# Mutating a minibinder against a Pedobacter metalloendopeptidase

The target is a peptidoglycan DD-metalloendopeptidase family protein from Pedobacter.

Target sequence: MLTNADKINELLKAHQKDFYPLVKYNHKTDFLLLDFTAANNHLTASLLGNTALFAKYIDETLANANAIYGIGGYFEHRTVYARSNHFGTDENEARRLHLGLDIWAPQGTPVYNFMDAKVHSFAFNNNFGDYGATIILEYQLEGFTFYGLYGHLSLKDIQQIAENKEIVKGQVIGYMGSFEENGFWPSHVHFQLMCSMDDKKGDYPGVVRFADKEQWLTKIPDPNLVFSF

Starting minibinder sequence: QLSKMPISPEVLLMLQGLVYFPFHEGGELDDDDPALREVLTEEEIKDFPEDVQKVLRALRKEAEKKGGELTLKNIFDFVKEIKK

Modelled complex:
């Protein structure tokens, strides 16, 4: 039986070639897949605890690969501390399963809308490590409604918008924000699809327990499907 | 006790990053989250700037007095006390 996310994924695949890219690129090699799982031994506690150092790591990793963008994160289990433990059930109960697709690029990089939408909601999620400036768009494909969350934007991007305003395909949604605007992350956008907003506005869970993975797979369509490569 | 220690904004920022930053989007970090049981090892502590190491080692000594190790929970609780 198809889940709600399975249905949206089918629709995304059927329309992929008509989508505008979220970021401008020339070749698929402009993207480097970044691994934020425990397999990446560069992600030390001291690096992750220092936003500037973490940002430098991202920048150098991309430069060394001659890439413009880092990309990854959809249903990624980000378990970066204490790698020698045998207690996998405790890790399964931690909020370490990342639901969205992260695209890493310098502050000020524009993020474009992949298809026609209208603004559902927006907020400044101003807590350390949270989304920062956030815009949520409502989409429709073949009569099915779904939503896209764009987190870690600049604060100016939420100052002149309103609910139900139209954002057309190829229009700039916003720009990747500074540390202070984006929740103290290295500059990136968190792009996440949702089948429903569950009566939420301006916010939606982006990291959940690994133990709940199968439940969340039914709610979170694959954001990679907005790219055709 | 340690929560009354003067610490710089830069040290506080790094302690927050250590606890909250990696994986906190769209919700609050629960104070009973199993991730907070993760141990911060000497190998990890030594890579921090000296002023951060002093705080982390002081927290480790307090945890050791209670028969435990330095966990992210110790740091989480410390940050919450400082920010009050």
């Amino acid at each position: 039986m198809l889940t709600n996310a399975d249905k949206i994924n089918e629709l995304l695949k059927a329309h992929q070639k008509d989508f505008y890219p979220l970021v401008k690129y020339n070749h698929k090699t402009d993207f480097l897949l970044l691994d934020f799982t425990a397999a990446n031994n560069h992600l030390t506690a001291s690096l992750l605890g220092n936003t500037a150092l973490f940002a430098k790591y991202i920048d150098e990793t991309l430069a060394n690969a001659n890439a413009i963008y880092g990309i990854g994160g959809y249903f990624e289990h980000r378990t970066v501390y204490a790698r020698s433990n045998h207690f996998g059930t405790d890790e399964n109960e931690a909020r370490r399963l990342h639901l969205g697709l992260d695209i890493w690029a310098p502050q000020g990089t524009p993020v474009y809308n992949f298809m026609d939408a209208k603004v559902h909601s927006f907020a400044f999620n101003n807590n350390f490590g949270d989304y920062g400036a956030t815009i949520i768009l409502e989409y429709q494909l073949e009569g099915f409604t779904f939503y896209g969350l764009y987190g870690h934007l600049s604060l100016k991007d939420i100052q002149q918008i309103a609910e139900n305003k139209e954002i057309v395909k190829g229009q700039v949604i916003g720009y990747m924000g500074s540390f202070e605007e984006n929740g103290f992350w290295p500059s990136h956008v968190h792009f996440q699809l949702m089948c429903s907003m569950d009566d939420k506005k301006g916010d939606y869970p982006g990291v959940v327990r690994f133990a709940d993975k199968e439940q969340w797979l039914t709610k979170i369509p694959d954001p990679n499907l907005v790219f055709s490569f | 006790q340690l929560s009354k220690m003067p610490i710089s904004p830069e040290v506080l920022l790094m302690l927050q990053g250590l606890v909250y930053f990696p994986f906190h989007e769209g919700g609050e970090l629960d104070d009973d989250d199993p991730a907070l049981r993760e141990v911060l090892t000497e190998e990890e502590i030594k890579d921090f700037p000296e002023d951060v190491q002093k705080v982390l080692r002081a927290l480790r000594k307090e945890a050791e007095k209670k028969g435990g190790e330095l966990t992210l929970k110790n740091i989480f609780d410390f940050v919450k006390e400082i920010k009050k």

All structures and binding outcomes here are computer predictions, not measurements.

1. How do the binder mutations L13Q, M14Q and F21L affect predicted binding? The design probably outperforms the starting one and becomes the running best. In the first helix, Q13 still lies against target F128 and F184 and adds a hydrogen bond to target T51, while Q14 keeps the contacts with target G49 and N50. The smaller L21 retains target F54 and W185 but trades L48 and P186 for F128. Leucine may fit this aromatic patch better, though this design alone cannot apportion the credit.

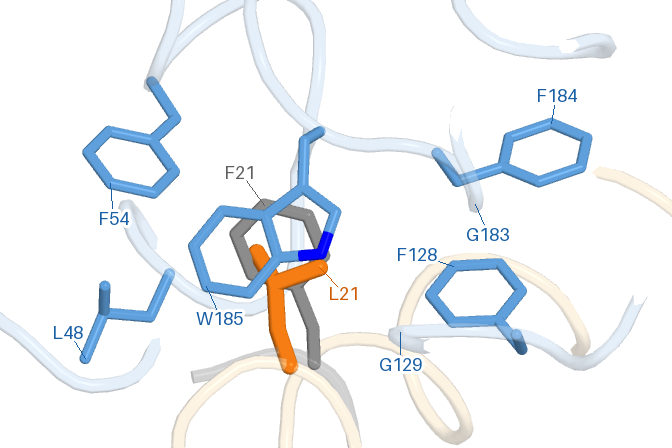
F21L, with the old side chain gray, the new one orange, and target residues including F54, F128 and W185 blue. These views use one predicted model apiece and draw its polar contacts as dashes; the text counts only contacts that most of the models share.

2. Should F23S be considered a gain-of-binding mutation? Yes, it is predicted to gain binding, and it is carried forward. In the loop after the first helix, F23 rests on target V80 and R96, whereas S23 lies against target R95 and hydrogen-bonds to it through the binder backbone. Binder E38 and V39 also gain hydrogen bonds to the backbone of target R83 and S84. A small side chain may let the loop settle more closely.

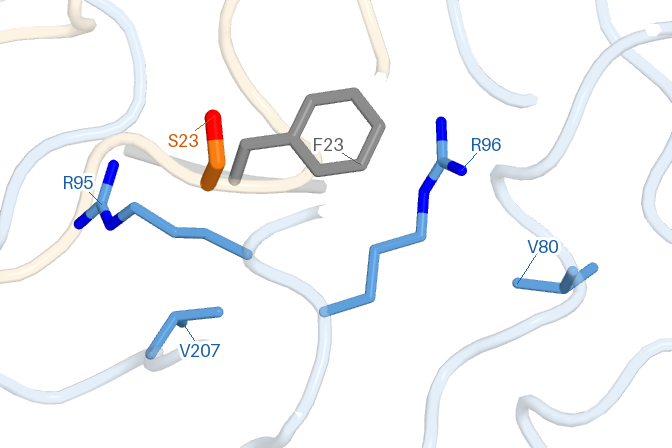
F23S beside target V80, R95, R96 and V207.

3. Are V19I and R60K expected to increase affinity? No, a decrease is expected, and neither is kept. These positions, in the first and third helices, have no stable target contact before or after. The hydrogen bonds of binder E38 and V39 to target R83 and S84 disappear while binder L18 engages target Y81, so the effect seems indirect.

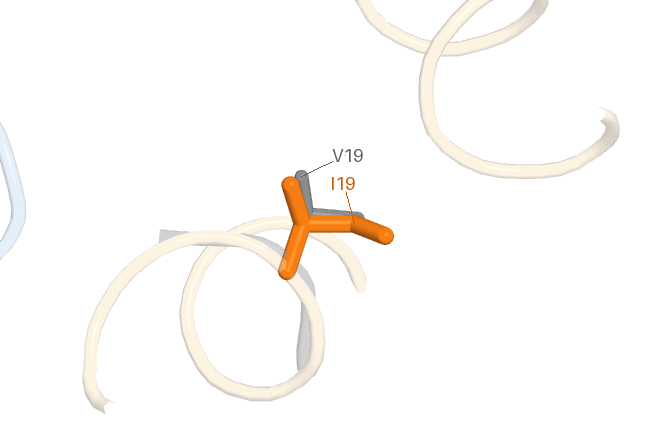
V19I, with no target residue close enough to be drawn.

4. Might the L18F design bind more poorly? Yes, poorer binding is expected, so L18 stays. This first-helix leucine only grazes target A45, G49 and R83. Phenylalanine settles against A45, but the backbone hydrogen bond between binder V39 and target S84 is lost, perhaps because the ring displaces the binder loop.

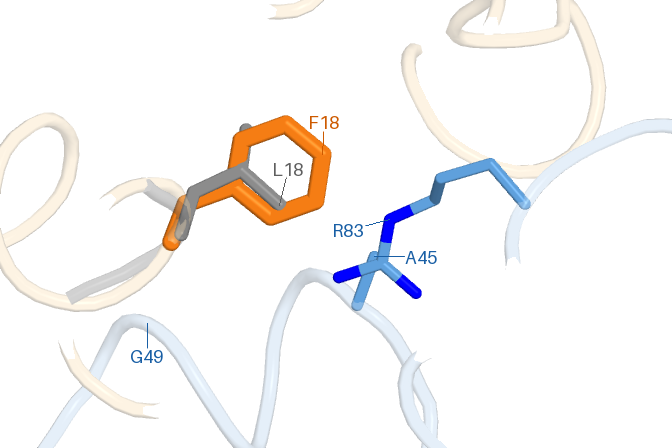
L18F near target A45, G49 and R83.

5. How does a design with I82K and K83E compare with the running best? It probably outperforms it in predicted binding, and both mutations are kept. Neither position, at the end of the fourth helix, holds a target contact in either form. Binder E25 gains a backbone hydrogen bond with target G129, but the contacts do not explain how these mutations help.

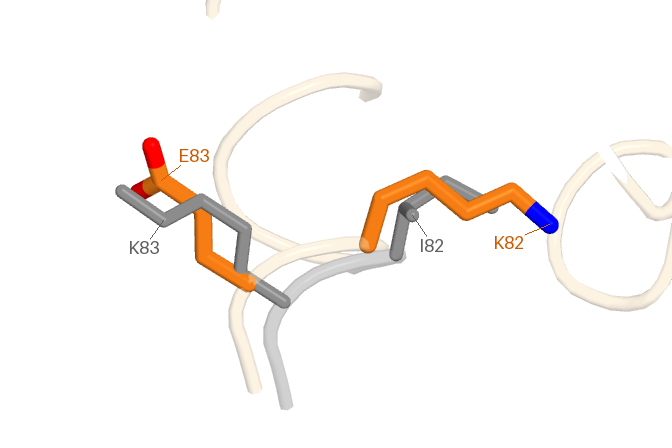
I82K and K83E, with no target residue near enough to appear.

6. Does S23W count as a gain-of-binding mutation? No, it is predicted to lose a great deal of binding, and S23 stays. Tryptophan leans on target R96 and gives up serine's contacts with target R95. The salt bridge to R96 passes from binder E38 to binder D33, and binder H24 and E25 lose hydrogen bonds to target F128 and G129. As with F23, bulk here appears to unseat the loop.

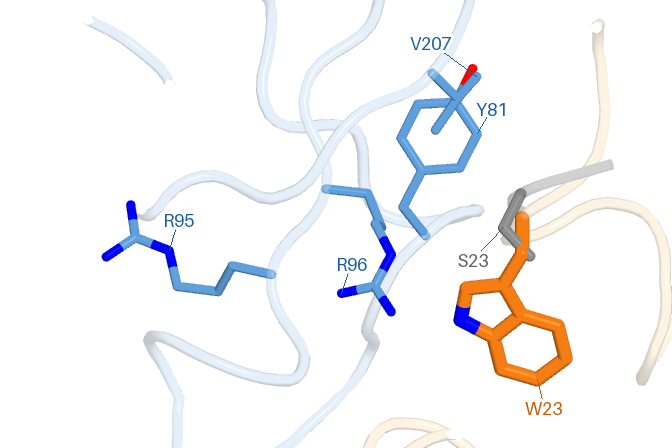
S23W among target Y81, R95, R96 and V207.

7. Is L72K expected to raise affinity? No, a large decrease is expected, and it is dropped. L72, in the fourth helix, lies against target R83. Lysine instead meets target Y81 and brings its positive charge close to target R96, while binder E38 loses its hold on R83. Repulsion on this arginine-rich surface is a plausible cause.

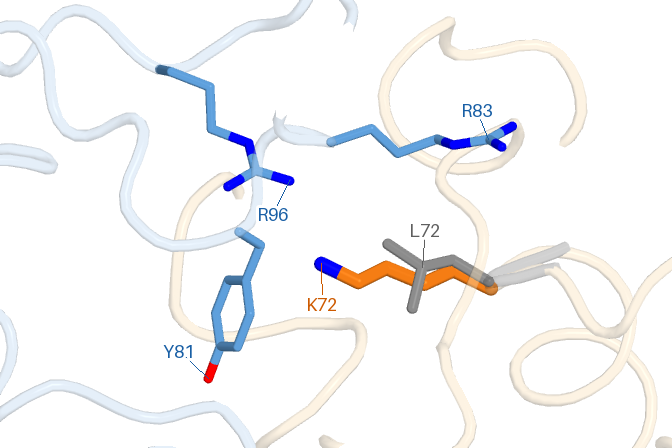
L72K near target Y81, R83 and R96.

8. Might a design with E25Q and L72G bind more poorly? Yes, much poorer binding is expected, so the running best stands. In the loop, Q25 keeps glutamate's hydrogen bonds to target H98 and H152, adds one to target H190, and removes a negative charge near target D102. G72 has no side chain to rest on target R83, and binder E38 and V39 lose their hydrogen bonds to target R83 and S84. Losing the leucine may be the larger cost, but neither mutation is tested alone.

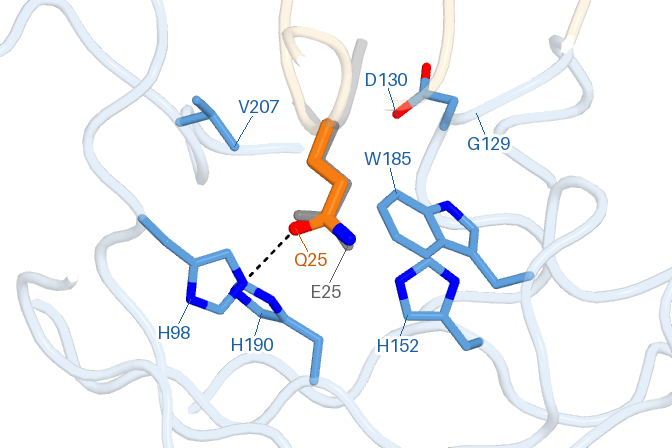
E25Q among target H98, H152, W185 and H190.

9. What do Q14M, P22S and D33T do to predicted binding? The design probably falls far below the running best and is set aside. M14 touches target G49 and N50 just as glutamine does. In the loop, S22 only brushes target Y81, where proline sits firmly, and T33 loses aspartate's hydrogen bond to the backbone of target R95. A looser loop could be responsible, although M14 may contribute too.

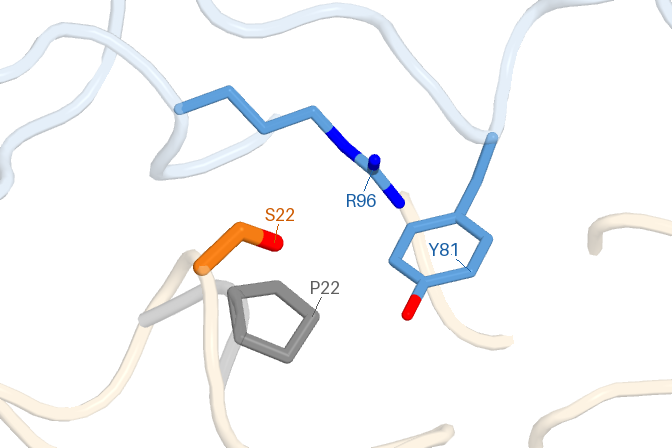
P22S beside target Y81 and R96.

10. Should S23F, H24F and R60K together be considered a gain of binding? No, they are predicted to lose binding, and none is kept. F23 shifts from target R95 to R96, which loses its salt bridge with binder E38. F24 spreads across target N127 to D130 but cannot make histidine's hydrogen bond to the backbone of target F128. K60 has no lasting target contact. The added aromatic packing seems not to repay the lost polar bonds.

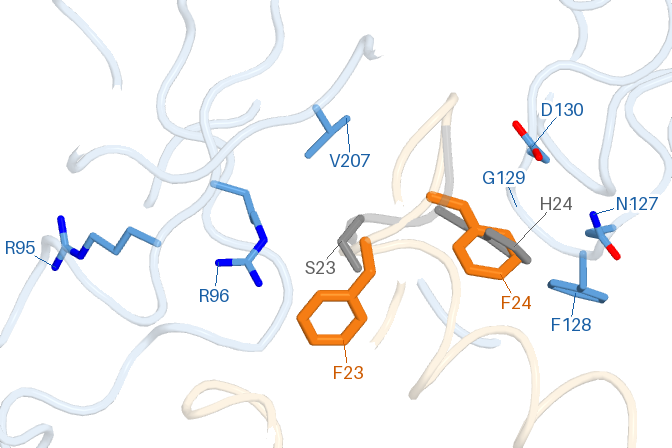
H24F and S23F with target R95, R96 and N127 to D130.

11. Are Q16L, L21F and E25L expected to increase affinity? No, a large decrease is expected, and all are discarded. L16, in the first helix, keeps the contact with target F128, but F21 leaves target Y81, F128 and W185 for L48. L25 touches only target V207, giving up the hydrogen bonds to target H98, H152, G129 and G206. A nonpolar side chain probably suits this histidine-lined site poorly, though its share of the loss is not isolated.

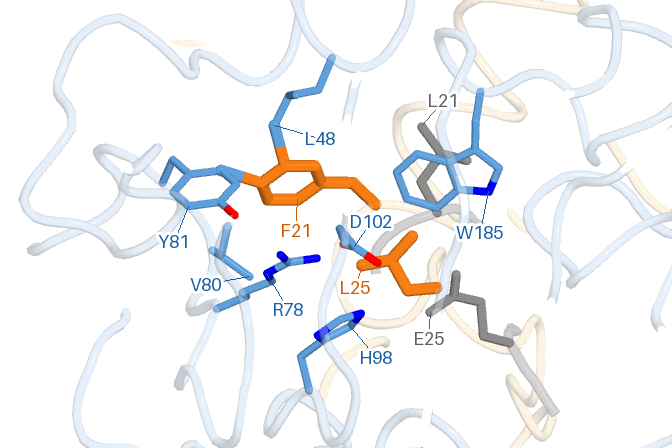
E25L and L21F with target L48, Y81, H98, D102 and W185.

12. Might Q16W and Y20Q weaken binding? Yes, much poorer binding is expected, and the running best is unchanged. Both first-helix positions face target F128. W16 maintains that contact, whereas Q20 hardly reaches the ring that tyrosine lies against. Lost aromatic packing, the bulk of tryptophan, or both may be to blame.

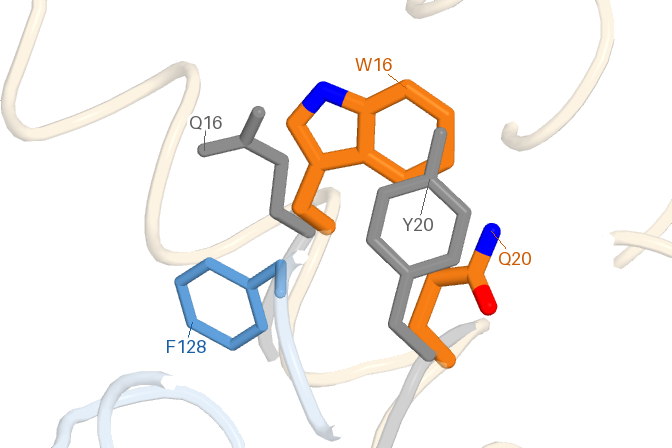
Y20Q and Q16W beside target F128.

13. How does a design with L18I, L21G and L40I fare against the running best? Its predicted binding is probably far weaker, and it is not kept. I18 gains a backbone hydrogen bond to target Y81, and I40, in the loop, stays at the fringe of target A45 and R83. G21 gives up leucine's packing against target Y81, F128 and W185. Glycine likely leaves a gap and may loosen the helix, though the other mutations could also matter.

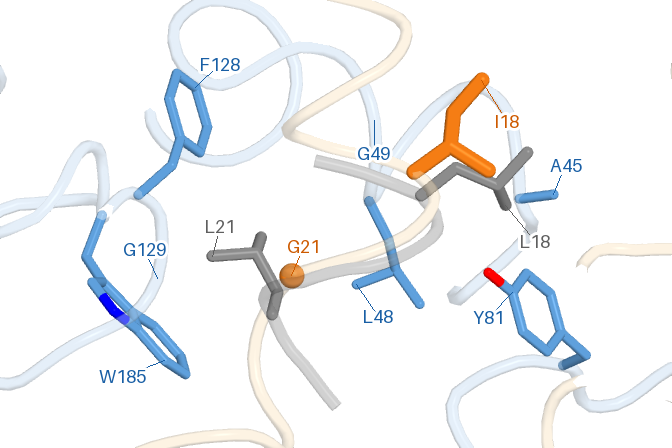
L21G and L18I with target A45, Y81, F128 and W185.

14. Should L21F alone be considered a gain-of-binding mutation? No, a large loss is predicted, so L21 stays. Phenylalanine keeps target F128 and W185 and adds L48, G129 and F184, but leaves target Y81. Binder E38 and V39 also lose their grip on target R83 and S84. This reversal isolates position 21 and suggests that leucine's fit matters more than the ring's wider reach.

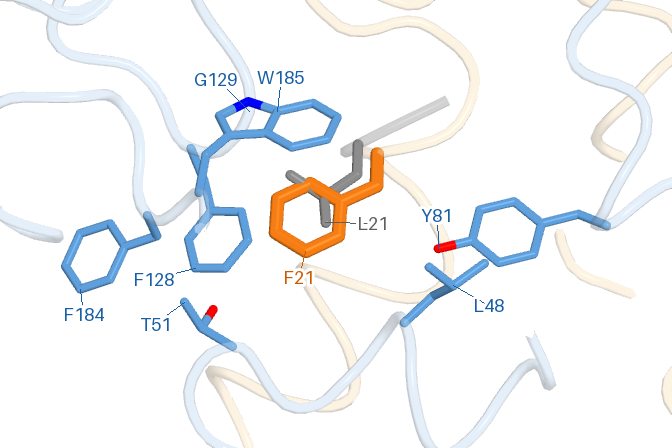
L21F among target L48, Y81, F128, F184 and W185.

15. Are Q13L and Q14M expected to raise affinity? No, a large decrease is expected, and both glutamines stay. L13 keeps target F128 and adds F184, and M14 still meets target G49 and N50, so the local contacts do not explain the drop. Elsewhere, binder E25 loses its bond to target G129 and binder E38 leaves target R83, hinting at a shift in how the binder sits.

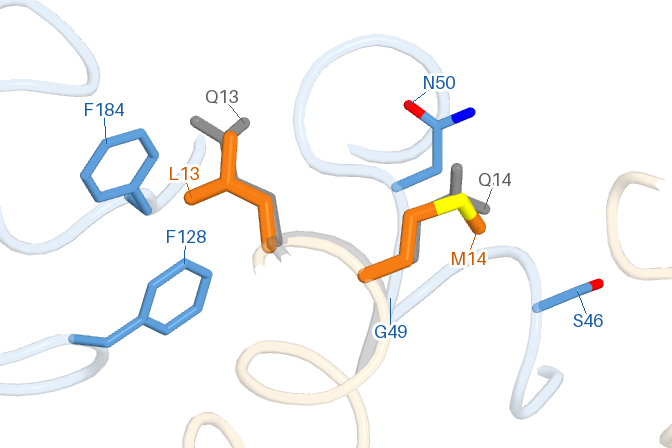
Q13L and Q14M near target G49, N50, F128 and F184.

The best overall is design 5, which carries L13Q, M14Q, F21L, F23S, I82K and K83E. It is predicted to bind far better than the starting design, and its interface is modelled with confidence.

Final sequence: QLSKMPISPEVLQQLQGLVYLPSHEGGELDDDDPALREVLTEEEIKDFPEDVQKVLRALRKEAEKKGGELTLKNIFDFVKEKEK

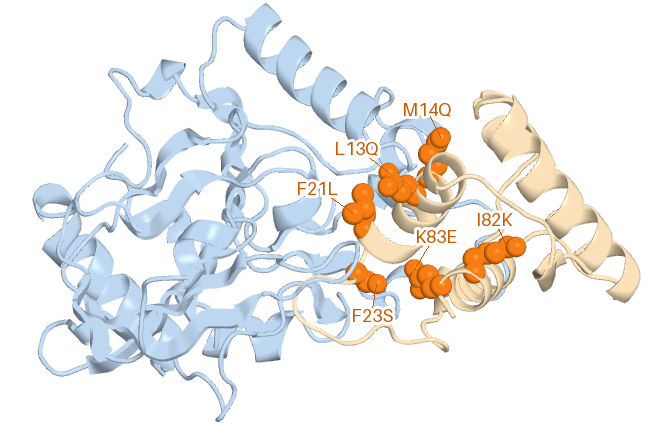
The final complex, with the target pale blue, the binder pale orange and the side chains that differ from the start as orange spheres.

The predictions favor a binder whose first helix covers the target's aromatic patch. The clearest preference there is leucine over phenylalanine at binder position 21, against target Y81, F128 and W185. Glutamines at binder positions 13 and 14 are favored as a pair, as are binder Q16 and Y20 beside target F128.

In the binder loop, they favor a small serine at 23 next to target R95. Binder P22, H24, E25 and D33 are also worth keeping, with E25 hydrogen-bonding to the target's histidines, although each is changed only alongside other mutations. Binder E38 and V39 are never mutated, but their bonds to target R83 and S84 often vanish in designs predicted to bind less well. In the fourth helix, leucine is favored at binder position 72, against target R83, and binder K82 and E83 help together without stable contact.

The changes to avoid, by these predictions, are aromatic bulk at binder positions 18, 21 and 23 and a positive charge at 72. Glycine at 21 or 72 and leucine at 25 also look unfavorable, on the weaker evidence of combined mutations.